Engineer: The target is an N-acetyltransferase domain-containing protein from a Planctomycetota bacterium.

Target sequence: MTLVRSATIEDRAQLEGMHLAYLEALAQHDHPDWEPHELEDKWFTDRDRLFPYVVSDGDEVRGYMLVFGPKYSQAMGFEVNSYIHELFVCAELRGSGLAQAALEHALQERPGTWVTEGLESNGPASRFWARSLAGRPGLRDEVRGAFRTYWFKS

Starting binder sequence: MEELDLEEIAFVRSSANGFASSSGLFVFEVDDFEVMLRFFHDGTVFVTIDVRDGDDWRAVAQFETPEDELPESIRETILELLDS

Modelled complex:
């Protein structure tokens, strides 16, 4: 059974592991001059601006999603209610619907305008966004440099 | 005002991992301002500056600047805001 919930500080150790895996996967597609960094305490203390979620398959956490509220979305250059900054699912469970479940939970919890971005060179992520966002109100997308930006409503 | 030290702003930049923040933003405080930076691959930086307003922050500037102009652009903007 897939379960999605807000992350708490008790999830930190598992999130740190998944965050590292996310960064390593992203580095296969990113510019060579970026570097890994640690998961920040503000994921758990900045409750008005950052909205971390965990997604579970049964009783095991298998992925996470980090959503920005309006303040940090504006700092990313978007005047929207929510911005999906990170989405990760353990590799053996990709295609299992966990990422879709996390997305649907967050869209339901945070109605309004949304943005997400992905590197064009990241084929799996591009296919996920194309499929998962198809038919959503206000859907439009634009390529800007190496990124594809998607705008939509929930 | 001379306390807005270009070396402190440059130090924040040099001590950060470039594009590698887990929040996607580099955030630091200068005086009563909160400065948030998003770096792009083409060498431009999107800058948001908020001023402290009670227990919260209020956006007072947003602009793009080349990365190599970053410390001066932040300093000039903050000095203008303080003079207004």
């Amino acid at each position: 059974m897939t379960l999605v919930r807000s992350a708490t500080i008790e999830d930190r150790a598992q999130l740190e592991g998944m965050h590292l895996a996310y960064l390593e996967a992203l580095a296969q597609h990113d510019h060579p001059d970026w570097e890994p960094h640690e998961l920040e305490d503000k994921w758990f203390t900045d409750r008005d601006r950052l909205f971390p979620y965990v997604v579970s398959d049964g009783d095991e956490v298998r992925g996470y999603m980090l959503v920005f509220g309006p303040k940090y979305s504006q700092a990313m250059g978007f005047e929207v209610n929510s911005y999906i900054h990170e989405l990760f699912v353990c590799a053996e469970l990709r295609g299992s619907g966990l990422a879709q479940a996390a997305l649907e939970h967050a869209l339901q919890e945070r109605p309004g305008t949304w943005v997400t971005e992905g590197l064009e060179s990241n084929g799996p992520a591009s296919r996920f966004w194309a499929r998962s966002l198809a038919g959503r109100p206000g859907l439009r997308d634009e390529v800007r440099g190496a990124f594809r930006t998607y705008w939509f409503k929930s | 005002m001379e306390e807005l030290d270009l070396e402190e702003i440059a130090f924040v930049r040099s001590s950060a991992n470039g594009f590698a923040s887990s929040s996607g933003l580099f955030v630091f405080e200068v005086d009563d301002f909160e400065v948030m930076l998003r770096f792009f691959h083409d060498g431009t930086v999107f800058v948001t500056i908020d001023v402290r307003d009670g227990d919260d922050w209020r956006a007072v500037a947003q602009f793009e600047t080349p990365e190599d102009e970053l410390p001066e652009s932040i300093r000039e903007t903050i000095l203008e805001l303080l003079d207004s």

Analyst: Every structure and binding outcome here is computed rather than measured.

Engineer: The starting binder, our parent, has no reliable placement on the target, so its strand residues R38 and D50 have no known partners. Does R38K/D50E favour or disfavour binding?

Analyst: It is predicted to disfavour binding. Both substitutions preserve charge, and the mutant also lacks a reliable placement, so contacts cannot explain the drop.

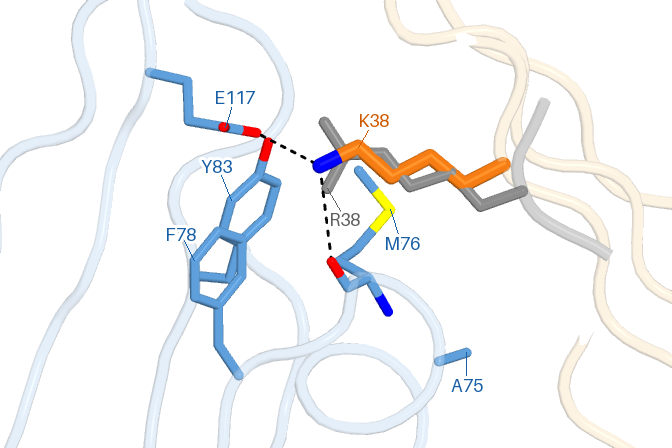
Binder R38K near target M76, Y83 and E117, with the old side chain gray, the new one orange and target residues blue. Dashes in these pictures mark polar contacts in a single prediction; some don't hold up in repeat predictions, and the text doesn't count them.

Engineer: Suppose A20R/S23F were present, at two loop positions without established contacts. Would the binder become poorer?

Analyst: Yes, poorer in the prediction. The loop gains much larger side chains but no dependable docking site.

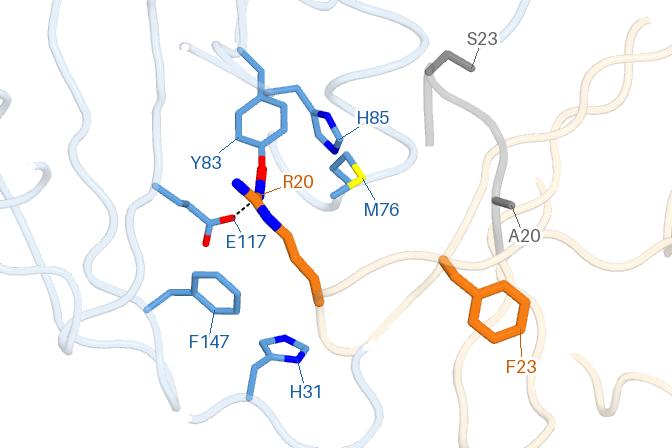
A20R/S23F near target H31, Y83 and F147, with the old binder laid onto the new pose.

Engineer: Binder A20 and strand residues V27 and E34 have no defined partners. Would A20L/V27L/E34F hurt how it sticks?

Analyst: Yes, it's predicted to hurt. The added hydrophobic surface produces no convincing complex.

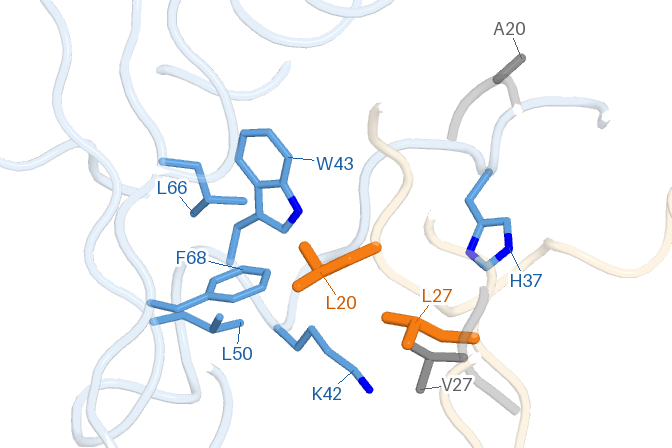
A20L/V27L near target H37, K42 and F68, with the old binder laid onto the new pose.

Engineer: Is F19N/F46Q expected to enhance or reduce affinity? Neither the helix ring nor the strand ring has known contacts.

Analyst: Expected to reduce it. Both rings become polar amides, and the placement stays too uncertain to say which matters.

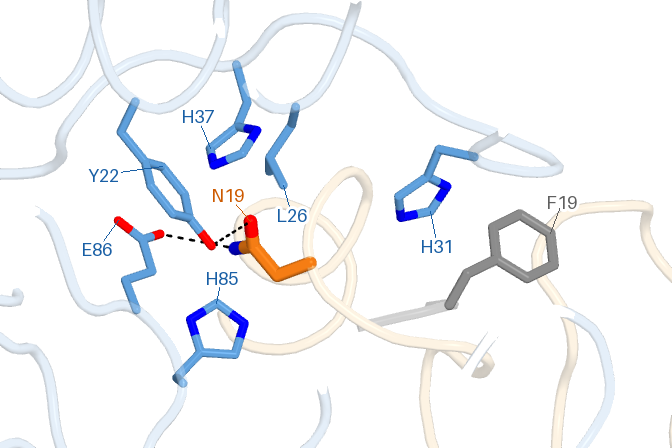
F19N near target L26, H31 and H37, with the old binder laid onto the new pose.

Engineer: Evaluate R38Q alone, again with no contacts assigned to the arginine.

Analyst: Predicted affinity decreases. This mutant isolates position 38, so arginine seems preferable to neutral glutamine, though no trustworthy pose shows why.

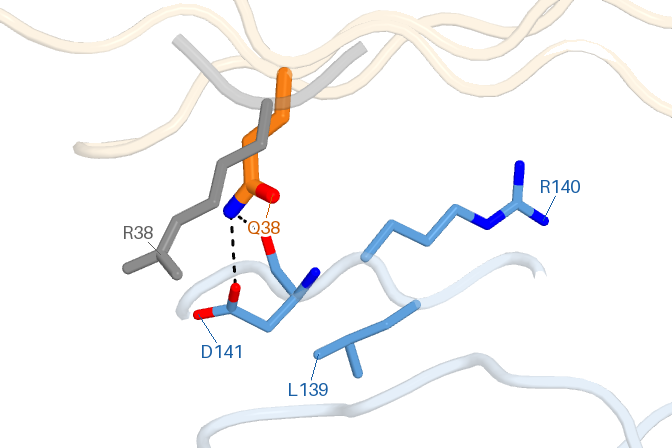
R38Q near target L139, R140 and D141, with the old binder laid onto the new pose.

Engineer: I need a binder at least as good as the parent. Does S21R, replacing a loop serine with no known partner, clear that bar?

Analyst: No, it is predicted to fall short. A long, positive side chain here leaves the docking unresolved.

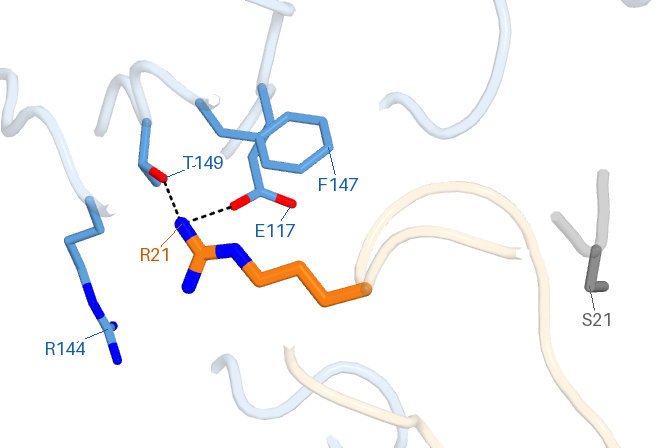
S21R near target E117, R144 and F147, with the old binder laid onto the new pose.

Engineer: Comment on E34G/F46A, at two strand positions whose contacts are undetermined.

Analyst: It should disfavour binding. Still no credible complex appears. Glycine and alanine are weak strand formers, so the binder's own sheet might suffer.

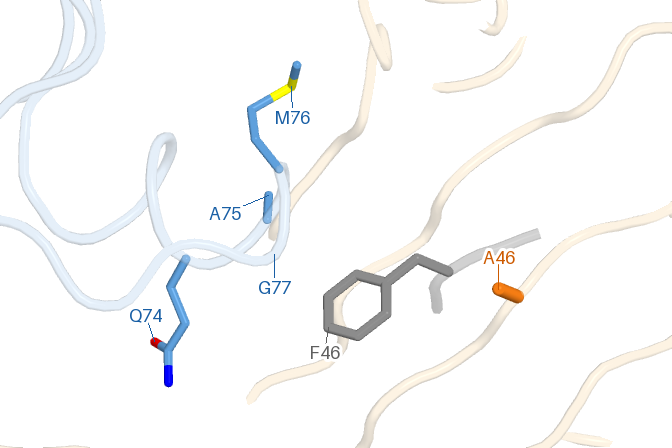
F46A near target A75, M76 and G77.

Engineer: Suppose F19M/F46Y replaced those two phenylalanines, still without known partners. Would the binder be poorer?

Analyst: Yes, the computed result is poorer. Even these mild substitutions yield no settled pose, and the starting sequence remains the parent.

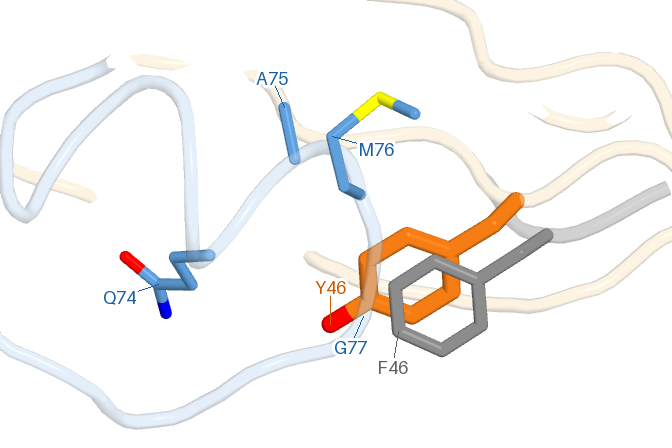
F46Y near target Q74, A75 and M76.

Engineer: Would D50Y hurt how the binder sticks? The aspartate, in the third strand, has no assignable contacts.

Analyst: No, it should help greatly, and this mutant becomes the parent. A defined complex emerges, with binder Y50 lying against target K71 and hydrogen bonding to that residue's backbone and to target Q74. The substitution alone makes the difference, though the cause could be shedding a negative charge as much as gaining those contacts.

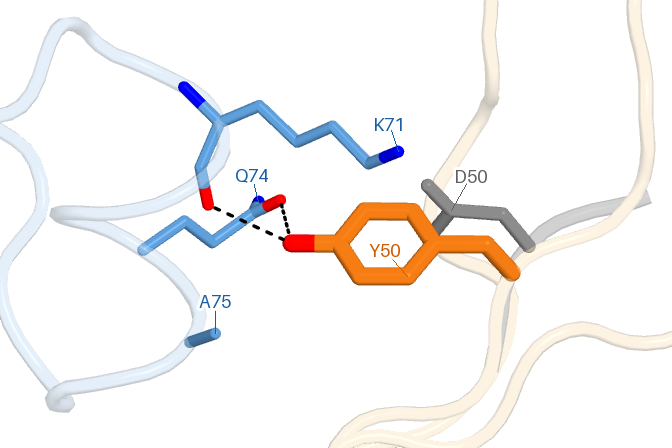
D50Y near target K71, Q74 and A75.

Engineer: Binder N17, in the helix, has no persistent contact, and V27 only grazes target K42. Is N17K/V27E expected to enhance or reduce affinity?

Analyst: Expected to enhance it, so both are carried forward. Binder E27 forms a salt bridge with target K42, while K17 just brushes target H37, and binder T48 loses its packing on target A75. The charge pairing is the likelier source of the gain, but it isn't isolated.

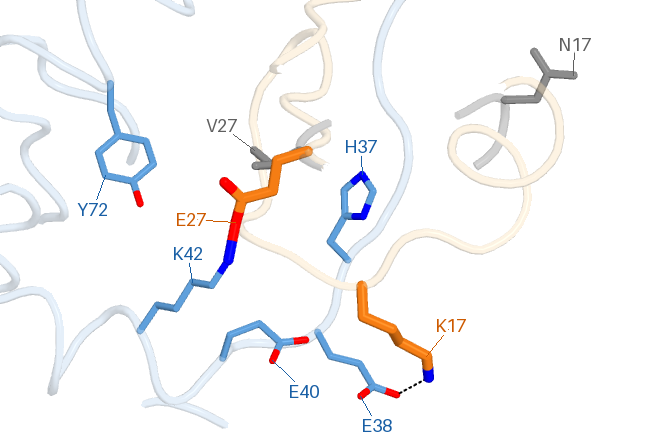
N17K/V27E near target H37, E40 and K42, with the old binder laid onto the new pose.

Engineer: Evaluate R13Y/S22P/Y50D. Binder R13 has no lasting contact, S22 skims target W34 and H85, and Y50 holds target K71 and Q74.

Analyst: Predicted affinity decreases. The binder shifts, and its Y13 finds no partner. Its P22 packs against target H31 and F147, T48 against target A75, and Q62 against target Q74. But D50 loses the tyrosine's hydrogen bonds and scarcely reaches target K71. Restoring the aspartate probably costs most, since it reverses the earlier gain.

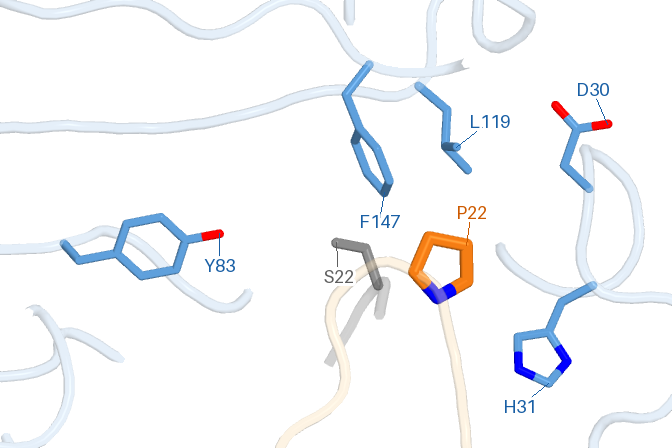
S22P near target D30, H31 and F147.

Engineer: Binder F19 has no stable contact, A20 grazes target H37, and F46 rests on target A75, M76 and G77. Does F19Y/A20I/F46L at least equal the parent?

Analyst: Yes, it is predicted to match it, and the parent stays. In a shifted pose, binder Y19 remains free, I20 still only grazes target H37, and L46 meets the ring's former partners lightly. A smaller hydrophobic residue seems tolerable at 46.

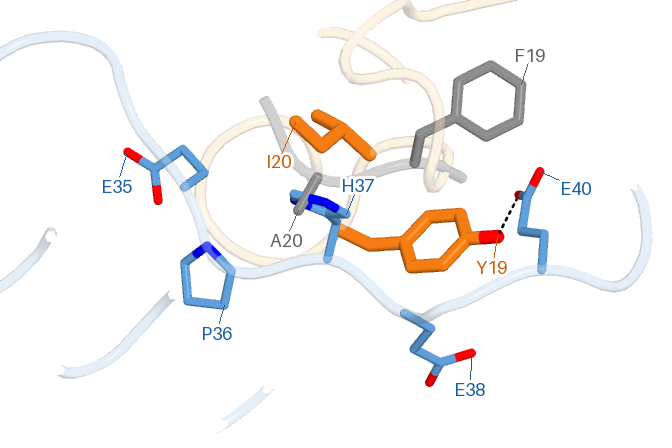
A20I/F19Y near target E35, H37 and E40, with the old binder laid onto the new pose.

Engineer: Comment on G18Y/F46T. The binder's helix glycine lightly touches target E40, and F46 covers target A75 through G77.

Analyst: It strongly disfavours predicted binding. The binder moves, setting Y18 against target E35 and H37, and F19 against target H37. However, T46 has no steady contact, and Y50 loses its hydrogen bond to target Q74. Threonine may be too small and polar for that patch, or bulk at 18 may displace the binder.

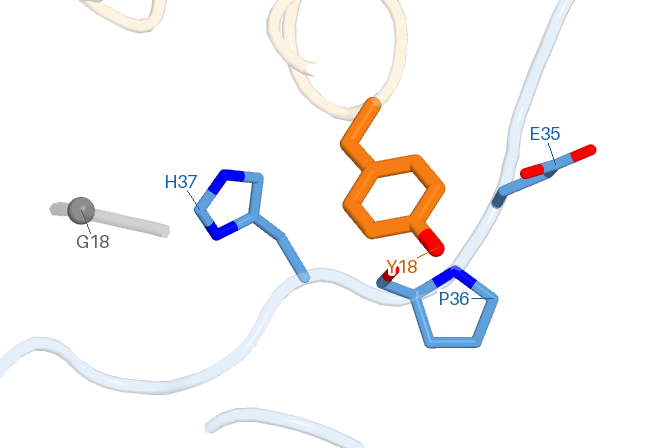
G18Y near target E35, P36 and H37.

Engineer: Binder M36 packs against target Y72 and A75, and Q62 hydrogen bonds to the backbone of target Q74. Suppose M36E/Q62K were present. Would the binder be poorer?

Analyst: Yes, far poorer by prediction, with no reliable pose left. Burying a glutamate against an aromatic ring and a methyl group is plausibly costly, and lysine may not replace glutamine's hydrogen bond. Either could be responsible.

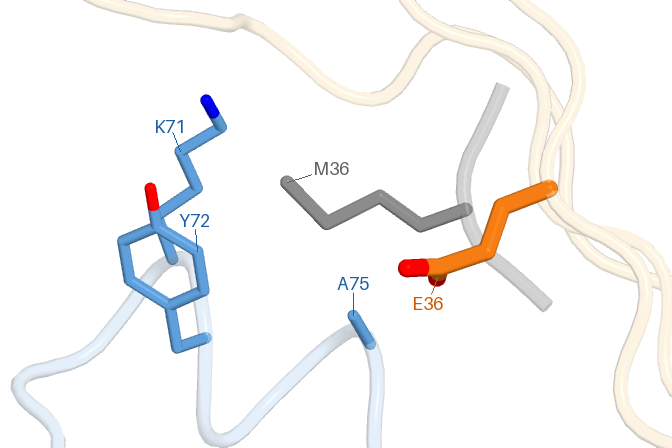
M36E near target K71, Y72 and A75, with the mutant laid onto the parent's pose.

Engineer: Would A20Q/S21H hurt? Binder A20 brushes target H37, and S21 is marginally in touch with target W34, E35, H85 and E86.

Analyst: No, likely no real effect on predicted binding, so the parent stays. Binder Q20 skims target D33 and H37, and H21 packs against and hydrogen bonds to target E40. An exposed hydrogen bond may gain little over bonding to water.

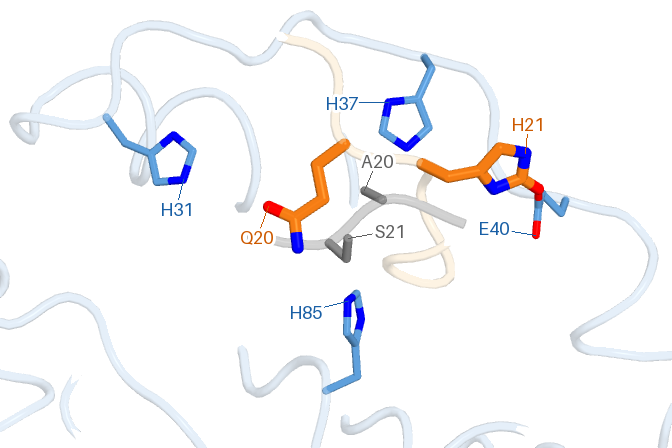
S21H/A20Q near target H31, H37 and E40, with the old binder laid onto the new pose.

Engineer: Is F19Y/S21P/F46L expected to enhance or reduce affinity? Binder F19 is unengaged, S21 has those same faint contacts, and F46 sits on target A75 through G77.

Analyst: Expected to enhance it, making this the parent. The pose shifts: binder P21 packs against target D30 and H31, Y19 meets target H37, and G18 makes a backbone-to-backbone hydrogen bond with target E35. Binder L46 touches its patch only lightly. F19Y/F46L gave no gain alongside A20I, which points toward proline, perhaps stiffening the loop in a useful shape, although S21P never appears alone.

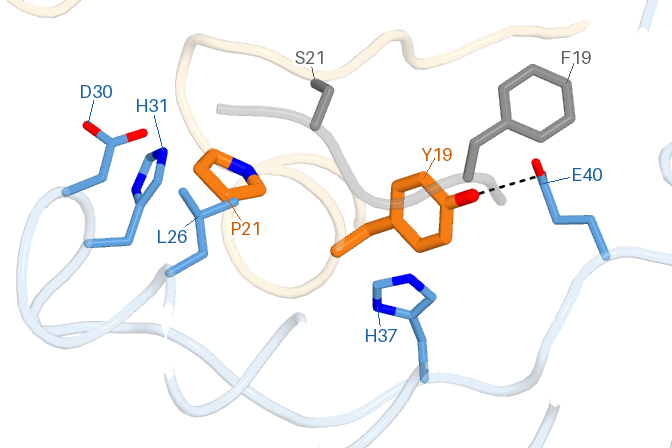
S21P/F19Y near target D30, H31 and H37, with the old binder laid onto the new pose.

Engineer: Evaluate A20Q/E27Q/M36V. Binder A20 grazes target H31, E27 pairs with target K42 while lying near the like-charged target E40, and M36 packs against target Y72 and A75.

Analyst: Computed affinity decreases. Binder Q20 packs against target W34, Q27 packs and hydrogen bonds with target K42 and Y72, and L25 reaches target Y72. But the salt bridge goes, and V36 keeps only target A75. Binder G18 also loses its bond to target E35, and P21 its packing on target H31. Those losses apparently outweigh the new contacts and any relief from repulsion.

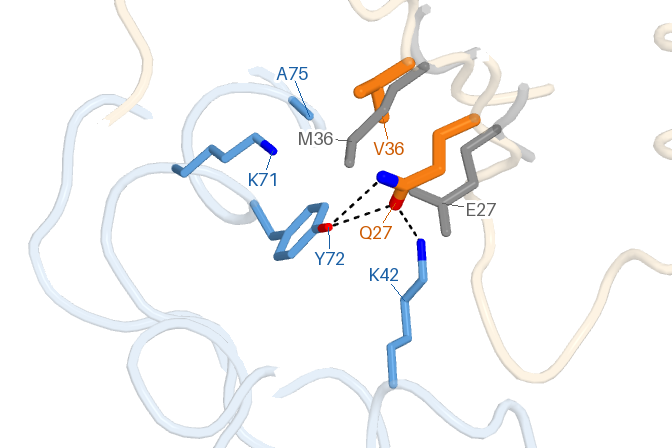
E27Q/M36V near target K42, Y72 and A75.

Engineer: Binder G18 bonds to the backbone of target E35, L46 skims target A75 through G77, and E64 forms a salt bridge with target R144. Does G18I/L46Q/E64F meet the parent's standard?

Analyst: No, it is predicted to fall far short, and no dependable pose remains. Isoleucine may crowd a close backbone approach, glutamine makes 46 polar, and phenylalanine cannot form the salt bridge. Their shares can't be separated.

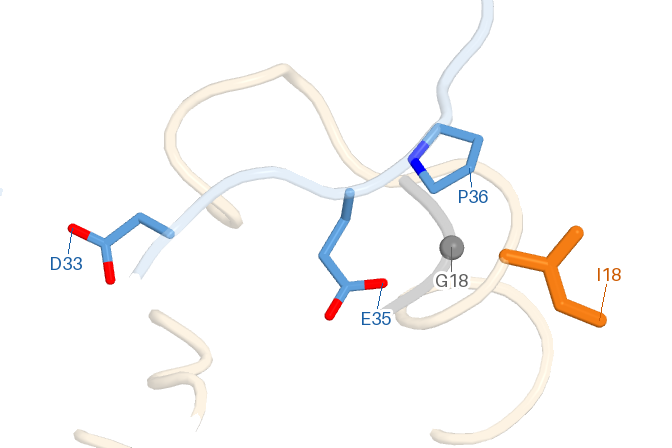
G18I near target D33, E35 and P36.

Engineer: Comment on Y19F/Y50N. Binder Y19 leans on target H37, while Y50 packs against target K71 and hydrogen bonds to its backbone and to target Q74.

Analyst: It is predicted neither to favour nor to disfavour binding, so the parent stays. Binder F19 and N50 only graze target H37 and K71 respectively, while binder A20 gains packing on target W34. The tyrosine's contacts at 50 thus look dispensable in this background. Avoiding an acid there may matter more, though the contacts don't explain why, given that target K71 is positive.

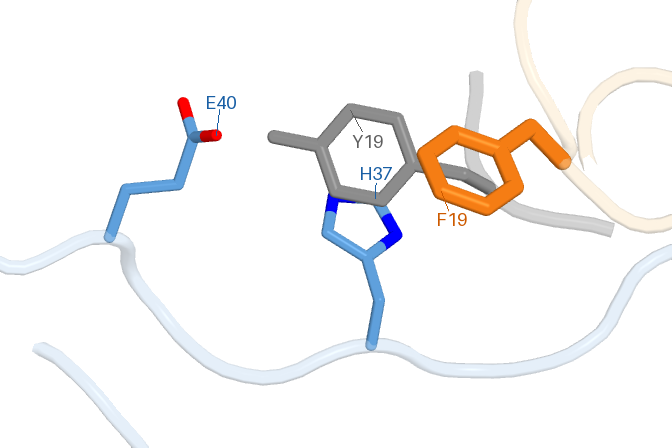
Y19F near target H37 and E40.

Engineer: Which design is best overall?

Analyst: The one carrying N17K/F19Y/S21P/V27E/F46L/D50Y. It is predicted to bind far better than the start, with a well-defined interface.

Final sequence: MEELDLEEIAFVRSSAKGYAPSSGLFEFEVDDFEVMLRFFHDGTVLVTIYVRDGDDWRAVAQFETPEDELPESIRETILELLDS

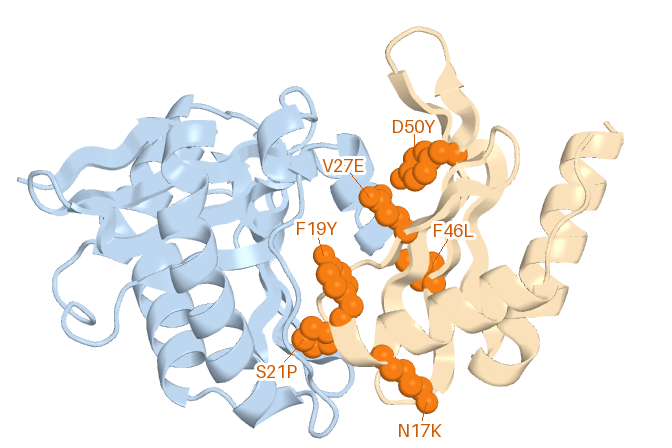
The whole final complex, with the target pale blue, the binder pale orange and side chains that differ from the start as orange spheres.

Engineer: What does this target want from a binder?

Analyst: The predictions favour hydrophobic cover for the target helix spanning K71 to M76, supplied by binder L25 and M36, with T48 also against target A75. Binder Y50 and Q62 hydrogen bond to that helix's backbone. Position 50 seems to want a neutral side chain, with tyrosine giving the clearest gain and asparagine tolerated later.

Around this patch, they favour complementary charges: binder E27 with target K42, E34 with target K71, R38 with target E117, D56 with target R49, and E64 with target R144. Binder W57 also packs against target R49 and K71. Several of these pairings are supported by the modelled structure alone.

At the binder's helix end and following loop, they favour glycine at 18 beside target E35, an aromatic at 19 by target H37, and proline at 21 against target D30 and H31. Binder S22 and H41 add hydrogen bonds to target D30.

They disfavour acids at 36 or 50, bulk at 18, small or polar residues at 46, and removing the charge at 27, 38 or 64. Most of those warnings come from combined substitutions, so they are tentative. Extra contacts alone don't guarantee better predicted binding, as several poorer mutants gain some.